# Fitting a nanobody to a formylglycine-generating enzyme family protein

A surface that mixes arginines and acidic groups with tryptophans and aliphatic side chains poses a double problem. A binder has to cover the nonpolar patches while compensating any charged group that it pulls away from water. Our target, a formylglycine-generating enzyme family protein from an uncultured Thiodictyon species, presents such a site, built mostly from loops. The binder is a 121-residue nanobody (VHH).

Target sequence: MGYAIKSDRLLGGAPAATTANQPVANMDWTRASDACKHLGADAGLPTEAQWEYAARGGSQDAYPFPSDLAELCGYANGAGNERPEWAIRNKECSDPFKDAAPVGRFPPNSLGLYDMHGNLWEWVLDAGGNGAYADRGPDPTAEPLSTGPEWKTRVLRGGSFGDTPLRLRSAIRNWRMQQLQYPIIGFRCVRGAGRQPNP

Starting nanobody: QVQLQESGGGVVGPGGSLRLACAFSGRIFDNLQLAWFRQTPGEERDFVAAIDVFFGLTSYGDFVEGRFTITRDNAKNTVNLQMNFLKPEDTADYYCAARDISEPSDDFQYWGQGTQVTVSS

Here is the predicted structure of the unmutated complex.
């Protein structure tokens, strides 16, 4: 576990990172959630609502930074012109990172948060899919209502180093089975309402 | 798992047109990139065209020179390749392929059986 969260109700300043400052990936949802809970009594994965609020930094635009395609590679690690010809990519710029970049190599947003767009998809607390929608309560900071053992899918946010600009937007959502691990999925931890203290 | 089935191949004279279709199914459609490749026996596969299923973004191989257009039909879960101004050198087996763009590899994981296009004088 390579970092700590100090902000009440805000996401941590950066994704979870190794001691070599690489974002932690290849952890399934349960392990990521448990890793966050070990940071403190009220620590955990962010809800989707908390994540998106933090990513937007007060903006309702697609990004909290300029959306000119030629400039995006200066703000986020996505799929740029360094990719093969068959990759659907931003052809107007390149970035030096074909894979995950070290944490914090791009400018933070107005809330001081790093890597909210691109680099790795990030697990959030919310369940995905049709069943998850039906179980979600009105409180955006609350634990999803359906947490039974049959529940298999969790929401991802932010996009990864392999994604086009459209998949790096603040509003973009994805889903994966919670027991699977992927090299392009990481997480960050948050402190906030709705978490139970550790005994 | 993504399943792919091509159709629309056939024989046409030089300068003619054909329209290939690739029907796809599976759970990972919002992360899918579909592509057409072509291959003649004994040669490496050539990239023809690709489309992001969810957003409709496209890319083309250089040899296409504006002659081919890849499009999607989300209602039918198909991706189409309109091929115009066909030349004898376009004769090949054409394959639909798909990748999950959330994977770090740029390799395509899913392949169709192929459809033959022959451009003959």
């Amino acid at each position: 576990m390579g970092y700590a969260i100090k902000s009440d109700r805000l996401l941590g300043g950066a994704p979870a990172a190794t001691t070599a400052n690489q974002p932690v990936a290849n952890m399934d949802w349960t392990r990521a959630s448990d890793a966050c809970k070990h940071l403190g009594a009220d620590a955990g994965l962010p809800t989707e609502a908390q994540w998106e609020y933090a990513a937007r930094g007060g903006s309702q635009d697609a990004y909290p930074f300029p959306s000119d395609l030629a400039e995006l590679c200066g703000y986020a690690n996505g799929a740029g012109n360094e990719r093969p010809e068959w990759a659907i990519r931003n052809k107007e710029c390149s970035d030096p990172f074909k894979d995950a970049a070290p944490v914090g190599r791009f400018p933070p947003n107005s809330l001081g948060l790093y890597d909210m767009h691109g680099n790795l998809w990030e697990w959030v607390l919310d369940a995905g899919g049709n069943g998850a929608y039906a179980d979600r309560g009105p409180d955006p900071t609350a634990e999803p209502l359906s947490t039974g053992p049959e529940w298999k899918t969790r929401v991802l946010r932010g996009g990864s180093f392999g994604d086009t600009p459209l998949r790096l937007r603040s509003a973009i959502r994805n889903w994966r089975m919670q027991q699977l691990q992927y090299p392009i999925i990481g997480f960050r931890c948050v402190r906030g309402a709705g978490r139970q203290p550790n005994p | 798992q993504v399943q792919l089935q091509e159709s629309g191949g056939g024989v046409v004279g030089p300068g003619g047109s054909l329209r290939l279709a690739c029907a796809f199914s599976g759970r990972i459609f919002d992360n899918l990139q579909l592509a057409w490749f072509r291959q003649t026996p004994g040669e490496e596969r050539d990239f023809v065209a690709a489309i992001d299923v969810f957003f409709g973004l496209t890319s083309y191989g250089d040899f296409v020179e504006g002659r081919f257009t890849i499009t999607r039909d989300n209602a039918k879960n198909t991706v189409n390749l309109q091929m115009n101004f066909l030349k004898p050198e376009d004769t090949a087996d054409y394959y639909c392929a798909a990748r999950d763009i959330s994977e770090p590899s740029d390799d395509f994981q899913y392949w169709g059986q192929g459809t033959q296009v022959t451009v003959s004088s």

All structures, and all judgments of stronger, weaker or unchanged binding, are computed rather than measured. Numbering runs sequentially along each chain and follows no antibody scheme. Each design is made from, and compared with, the best one so far, called the template. Replacements are always in the binder.

## Design 1: D52N

Binder D52, in CDR2, only grazes target I88 and R167. The D52N mutant is classified as affinity-reducing in the prediction.

It yields no reliable bound arrangement, so its contacts cannot be read. Since asparagine keeps the size of aspartate, the negative charge near target R167 may be what matters.

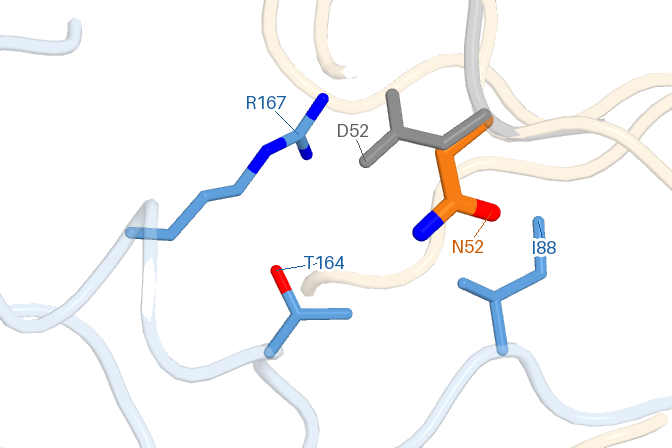
D52N laid onto the earlier pose, with the old side chain gray, the new one orange, and target I88, T164 and R167 blue. Each close-up shows one of several predicted models, with close polar atoms joined by dashes; a bond that most other predictions lack is treated as absent in the text.

## Design 2: F55I

Binder F55, in CDR2, rests against target L166, R167 and I172. Predicted binding after F55I is weaker.

The binder cannot be placed with confidence. Isoleucine may fit this patch less well than a flat ring, but no contacts are available to confirm that.

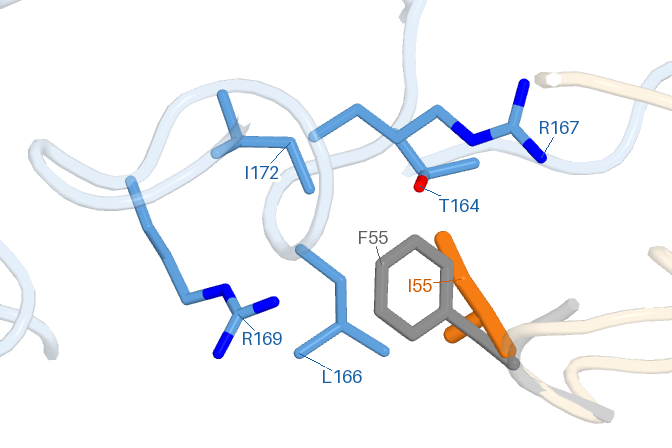
F55I laid onto the earlier pose, beside target L166, R167 and I172.

## Design 3: S59W/E103Y

In CDR2, S59 hydrogen-bonds to the backbone of target E85; in CDR3, E103 brushes target Y182 and I184. Once S59W/E103Y is made, the binder is expected to grip about as tightly as the template, which stays unchanged.

W59 keeps the hydrogen bond and reaches target I88, R89 and K91. Y103 meets target P183, and binder S102 gains target Y182. However, binder Q33 loses its hydrogen bond to target W86, and binder D106 its packing there, so gains and losses may cancel.

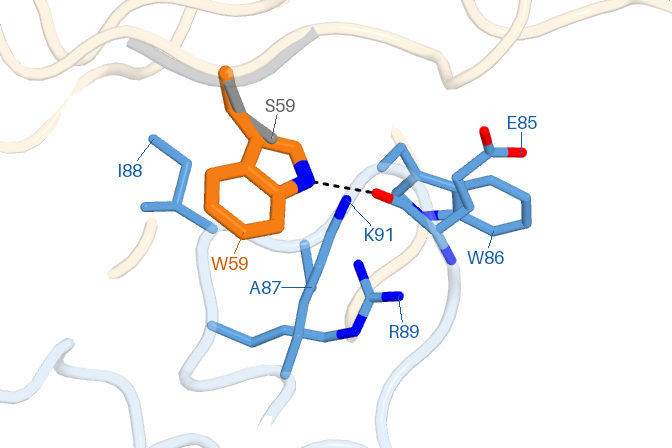
S59W near target E85, I88, R89 and K91, with the old binder laid onto the new pose.

## Design 4: I51L/S59G

In CDR2, I51 makes marginal contact with target I88, while S59 bonds to the target E85 backbone. The bottom line on I51L/S59G is poorer predicted binding.

No dependable complex emerges. Glycine removes a hydroxyl and loosens the backbone, while leucine could disturb the loop's support, so either might be responsible.

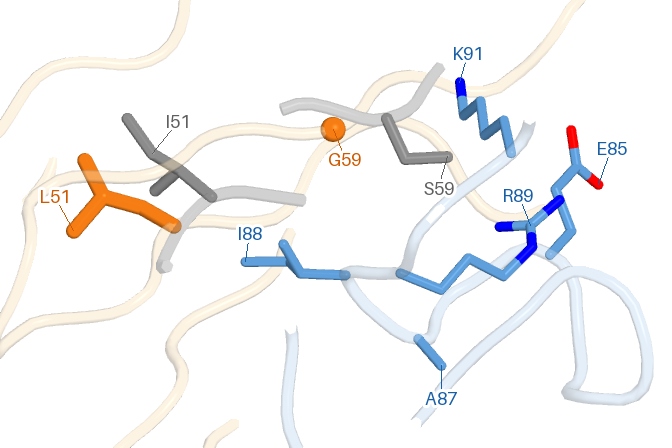
S59G and I51L with target E85, I88 and R89.

## Design 5: F55Y

This replacement adds a hydroxyl to the binder ring that covers target L166, R167 and I172. With F55Y in place, the target is predicted to be engaged less well than by the template.

The bound geometry is uncertain. Perhaps the hydroxyl finds neither room nor a hydrogen-bonding partner.

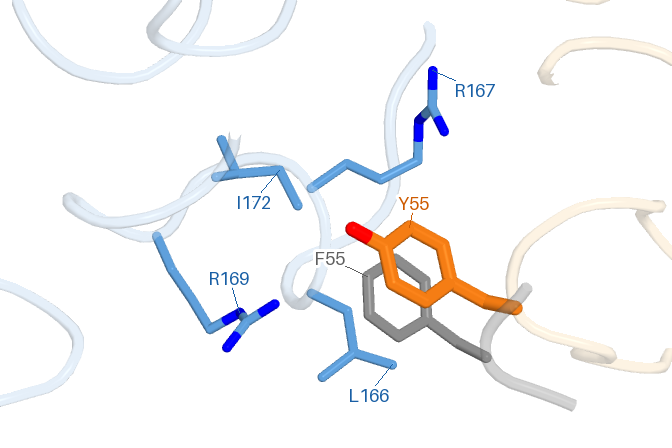
F55Y with target L166, R167 and I172.

## Design 6: Q33P/F108S

Q33, in CDR1, bonds to the backbone of target W86 and lies against target I88. F108, in CDR3, leans on the same tryptophan. Variant Q33P/F108S shows a computed loss in affinity.

Its placement is unresolved. Proline cannot donate glutamine's hydrogen bond, and serine lacks phenylalanine's broad surface, so either could weaken the hold on target W86.

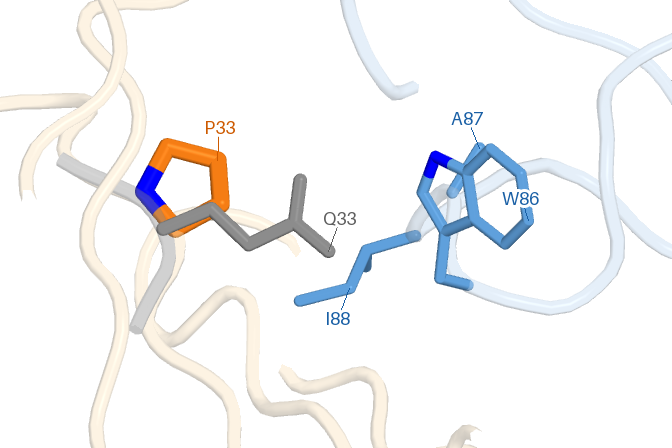
Q33P laid onto the earlier pose, beside target W86, A87 and I88.

## Design 7: S102L

Binder S102, in CDR3, sits against target I184. The S102L mutant is predicted to be strongly affinity-enhancing, and it becomes the template.

Leucine keeps that contact and adds target W121, R176 and Y182, although binder D106 stops packing against target W86. The likely explanation is that a small polar residue leaves this largely hydrophobic patch underfilled, and leucine buries more of it.

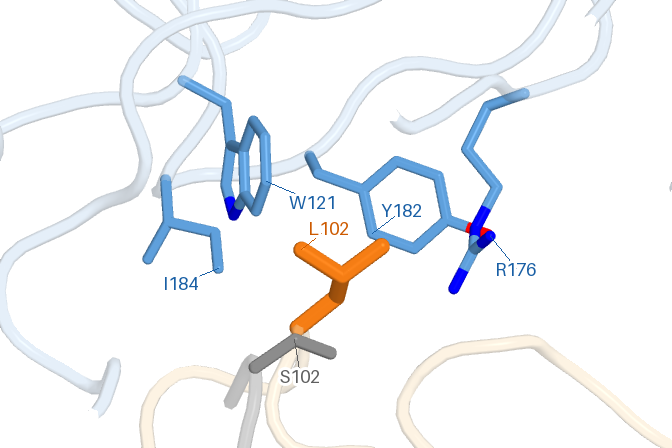
S102L among target W121, R176, Y182 and I184.

## Design 8: D52Y/F54Y

In the new template, binder D52 forms a salt bridge with target R167, which binder F54 only skims. Predicted binding after D52Y/F54Y is much weaker.

No trustworthy pose results. Tyrosine at position 52 removes the charge and adds bulk, a plausible cause, though this pair alone cannot separate the two replacements.

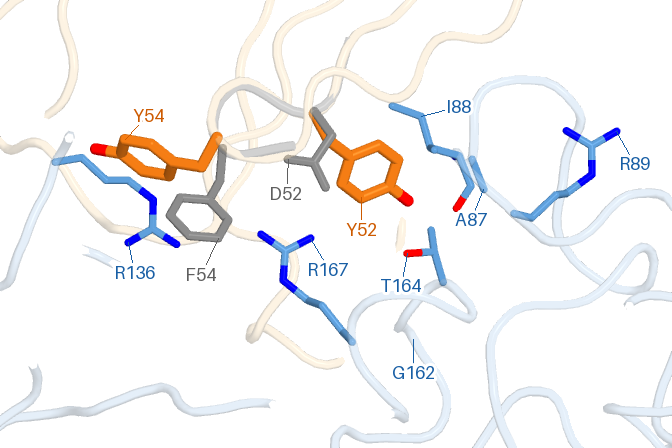
D52Y and F54Y laid onto the earlier pose, near target I88, T164 and R167.

## Design 9: D52E/F54Y

The same CDR2 residues change: D52, paired with target R167, and F54, at that arginine's edge. Once D52E/F54Y is made, the binder is expected to hold on about as tightly as the template, which is retained.

E52 preserves the salt bridge, and Y54 remains peripheral. Because F54Y is tolerated here, the previous loss probably comes from D52Y. Position 52 seems to care more about charge than exact length.

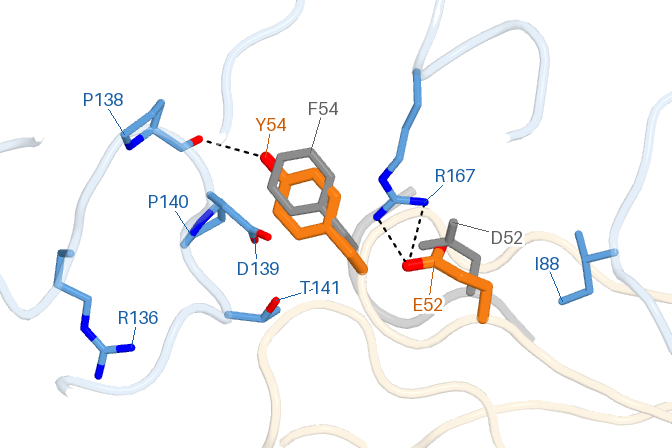
F54Y and D52E with target I88, R136, P138 and R167.

## Design 10: D100S/D107V

In CDR3, D100 makes a salt bridge to target R176, and D107 lightly contacts target W86. For D100S/D107V, the prediction comes down to poorer binding.

Neither new residue keeps a steady contact. The missing ion pair is the natural suspect, but valine could also alter the loop.

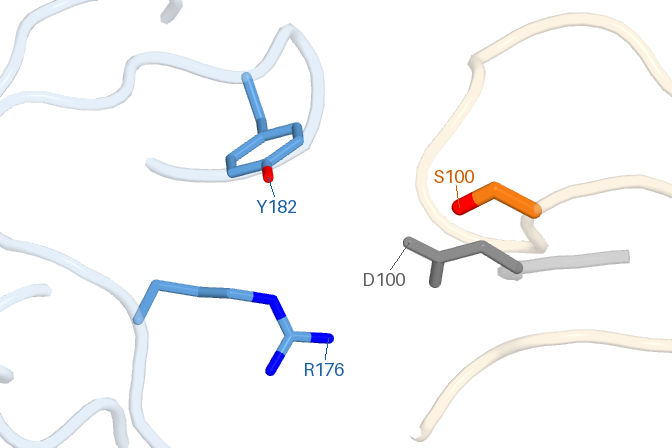
D100S with target R176 and Y182.

## Design 11: D30N/F55V

D30, in CDR1, bonds through its backbone to target R167 and lies against target W175. Binder F55 covers target L166 and R167. With D30N/F55V in place, modelled engagement is better, and this design becomes the template.

N30 keeps both contacts and adds hydrogen bonds to target N174 and the target W175 backbone. V55 still meets target R167. Binder F54 now settles against target R167 and W175, and binder I28 against target R176, while binder S59 loses its bond to target E85.

An amide can donate hydrogen bonds where a carboxylate cannot, which may explain the gain. Valine's share is unknown: given the result with F55I, it may even be a cost.

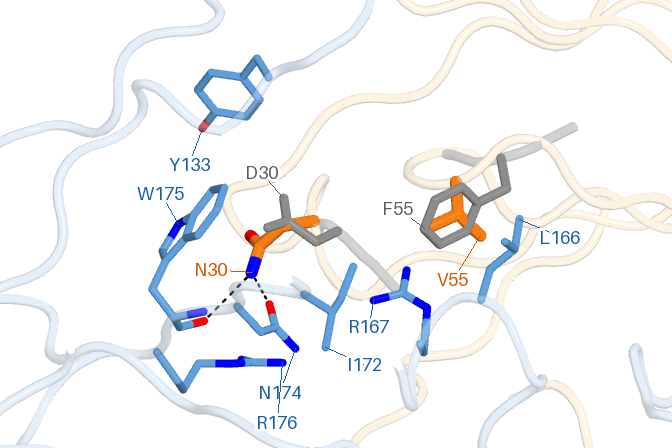
D30N and F55V with target L166, R167, N174 and W175.

## Design 12: G26N/L57A

G26, in CDR1, has no lasting target contact, whereas L57, in CDR2, touches target I88, T164 and L166. Variant G26N/L57A gives a predicted gain in affinity and is carried forward as the template.

N26 reaches target P138, A57 retains only target T164, and binder I28 slips from target R176. The new CDR1 contact may help, or a smaller residue may let CDR2 seat more easily; the contacts do not decide between these.

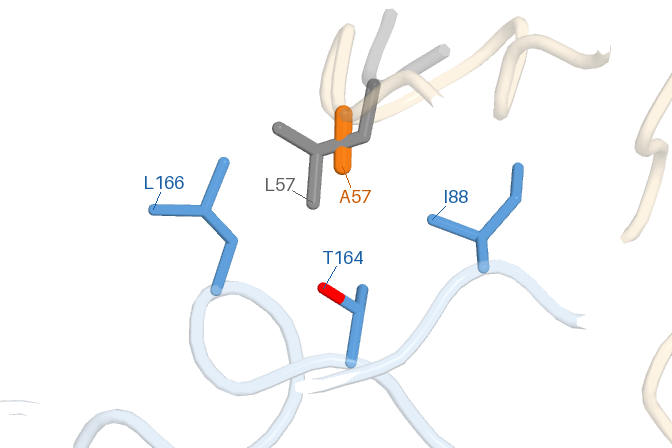
L57A with target I88, T164 and L166.

## Design 13: F54L/P104T

Binder F54 lies against target R167 and W175, and P104, in CDR3, against target P183. The F54L/P104T mutant is computed to be affinity-neutral and is not adopted.

L54 keeps only the arginine, and T104 has no persistent partner. The two lost contacts therefore appear to contribute little.

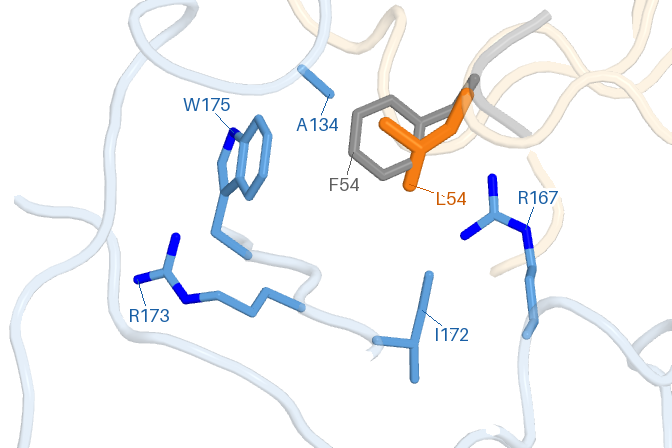
F54L with target R167, I172 and W175.

## Design 14: N31D/D107V

N31, in CDR1, hydrogen-bonds to target N174 and the target W175 backbone; binder D107 grazes target W86. Predicted binding after N31D/D107V is far weaker.

D31 keeps the bond to target N174 and gains salt bridges to target R167 and R176. Yet its bond to the backbone disappears, and binder N30 loses its hydrogen bonds to target N174 and W175. New ion pairs apparently need not repay a broken amide network. V107 makes no steady contact, but it appears in both this design and design 10, so it may share the blame.

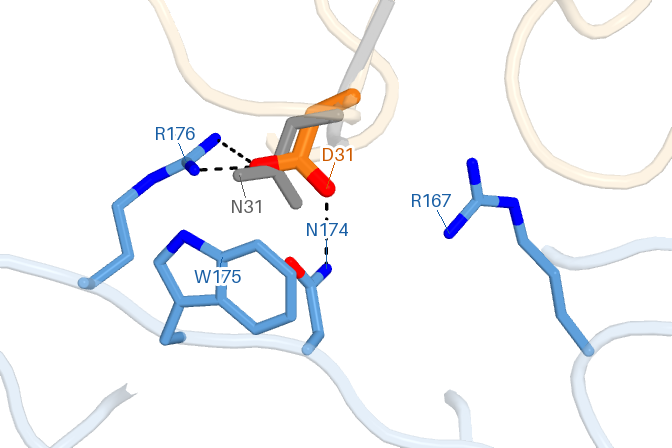
N31D with target R167, N174, W175 and R176.

## Design 15: P104R

Binder P104 rests on target P183. Once P104R is made, the expected grip is about that of the template, which stays in place.

Arginine keeps this contact and adds a salt bridge to target D99. That pair may only just repay the cost of shedding water and ordering a long side chain.

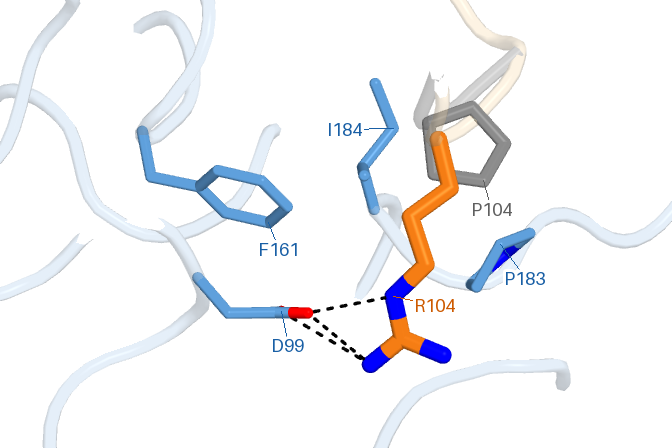
P104R with target D99, F161, P183 and I184.

## Design 16: I28K/S59Y

I28, in CDR1, is just within reach of target R176, and binder S59 now contacts target I88. The bottom line on I28K/S59Y is much poorer predicted binding.

K28 presses a positive charge against target R176, while Y59 spreads over target I88, R89 and K91. Binder N31 loses its bond to the target W175 backbone, and binder A57 leaves target T164. Repulsion is the likelier cause, since a bulky residue at position 59 is tolerated in design 3, albeit in a different background.

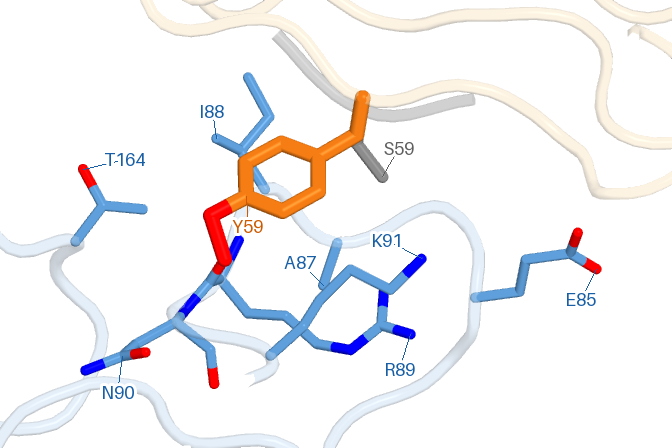
S59Y with target I88, R89 and K91.

## Design 17: N26T/F54L

Binder N26 touches target P138, and binder F54 touches target R167 and W175. With N26T/F54L in place, the target is predicted to be engaged about as well as by the template, which is kept.

T26 only brushes target D139, and L54 again holds just the arginine. Neither the amide at position 26 nor the ring at position 54 seems essential.

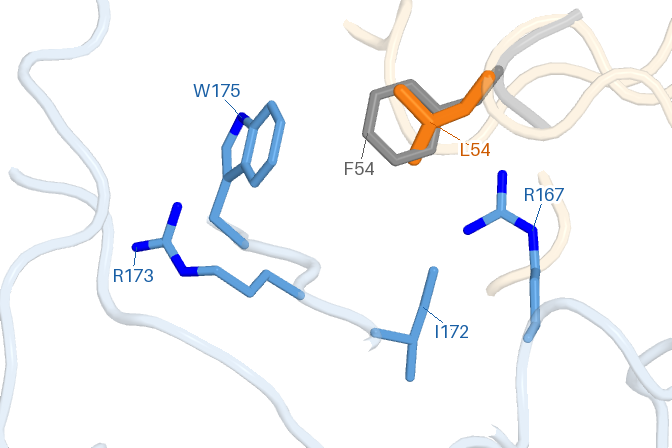
F54L beside target R167, R173 and W175.

## Design 18: D52T

Binder D52 is ion-paired with target R167. Variant D52T shows a large predicted loss in affinity.

No convincing bound arrangement is found. Asparagine, tyrosine and threonine at this position all accompany losses, whereas glutamate does not, which points to a need for negative charge.

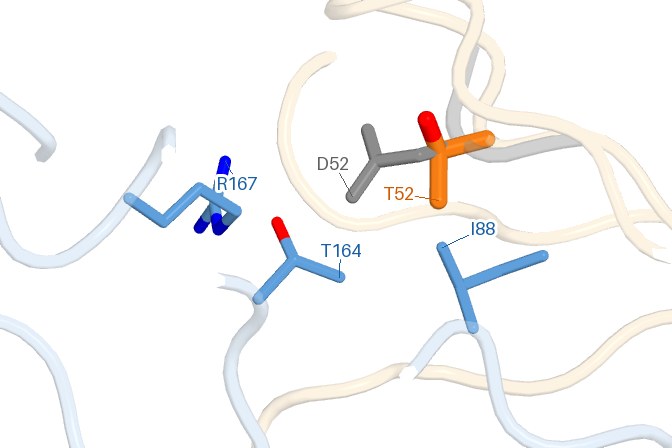
D52T with target I88, T164 and R167.

## The resulting nanobody

The best design overall is design 12, carrying G26N/D30N/F55V/L57A/S102L. It is predicted to bind far better than the starting nanobody, and its interface is modelled with confidence.

Final sequence: QVQLQESGGGVVGPGGSLRLACAFSNRIFNNLQLAWFRQTPGEERDFVAAIDVFVGATSYGDFVEGRFTITRDNAKNTVNLQMNFLKPEDTADYYCAARDILEPSDDFQYWGQGTQVTVSS

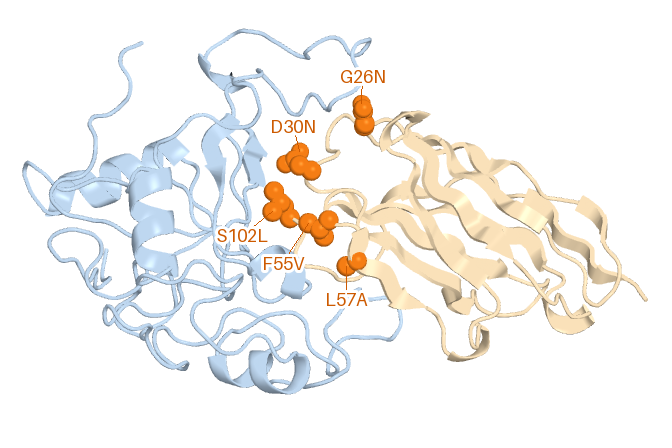
The final complex, with the target pale blue, the binder pale orange, and side chains that differ from the start as orange spheres.

## What this target wants from a binder

The predictions favor a hydrophobic side chain such as leucine at binder position 102, against target R176, Y182, I184 and I185, and an acid at position 52 to pair with target R167. Single replacements support both preferences. Paired replacements suggest, less firmly, keeping binder D100 opposite target R176 and neutral amides at positions 30 and 31 to bond with target N174 and W175.

Around target W86, the model places binder F37, F47 and F108, with binder Q33 on target I88 and binder D106 paired with target R83, though their individual contributions are untested. Small side chains at binder positions 55 and 57 suit the final combination without being shown to help alone. Positions 26, 54 and 104 tolerate some variety.

The predictions argue against removing the acid at binder position 52 and, in the starting background, against isoleucine or tyrosine at 55. With less certainty, they also disfavor a positive charge at 28, an acid at 31, glycine at 59, valine at 107, and stripping away the side chains at 33 and 108. An extra salt bridge is no guarantee of stronger predicted binding here, especially when it comes at the expense of existing hydrogen bonds.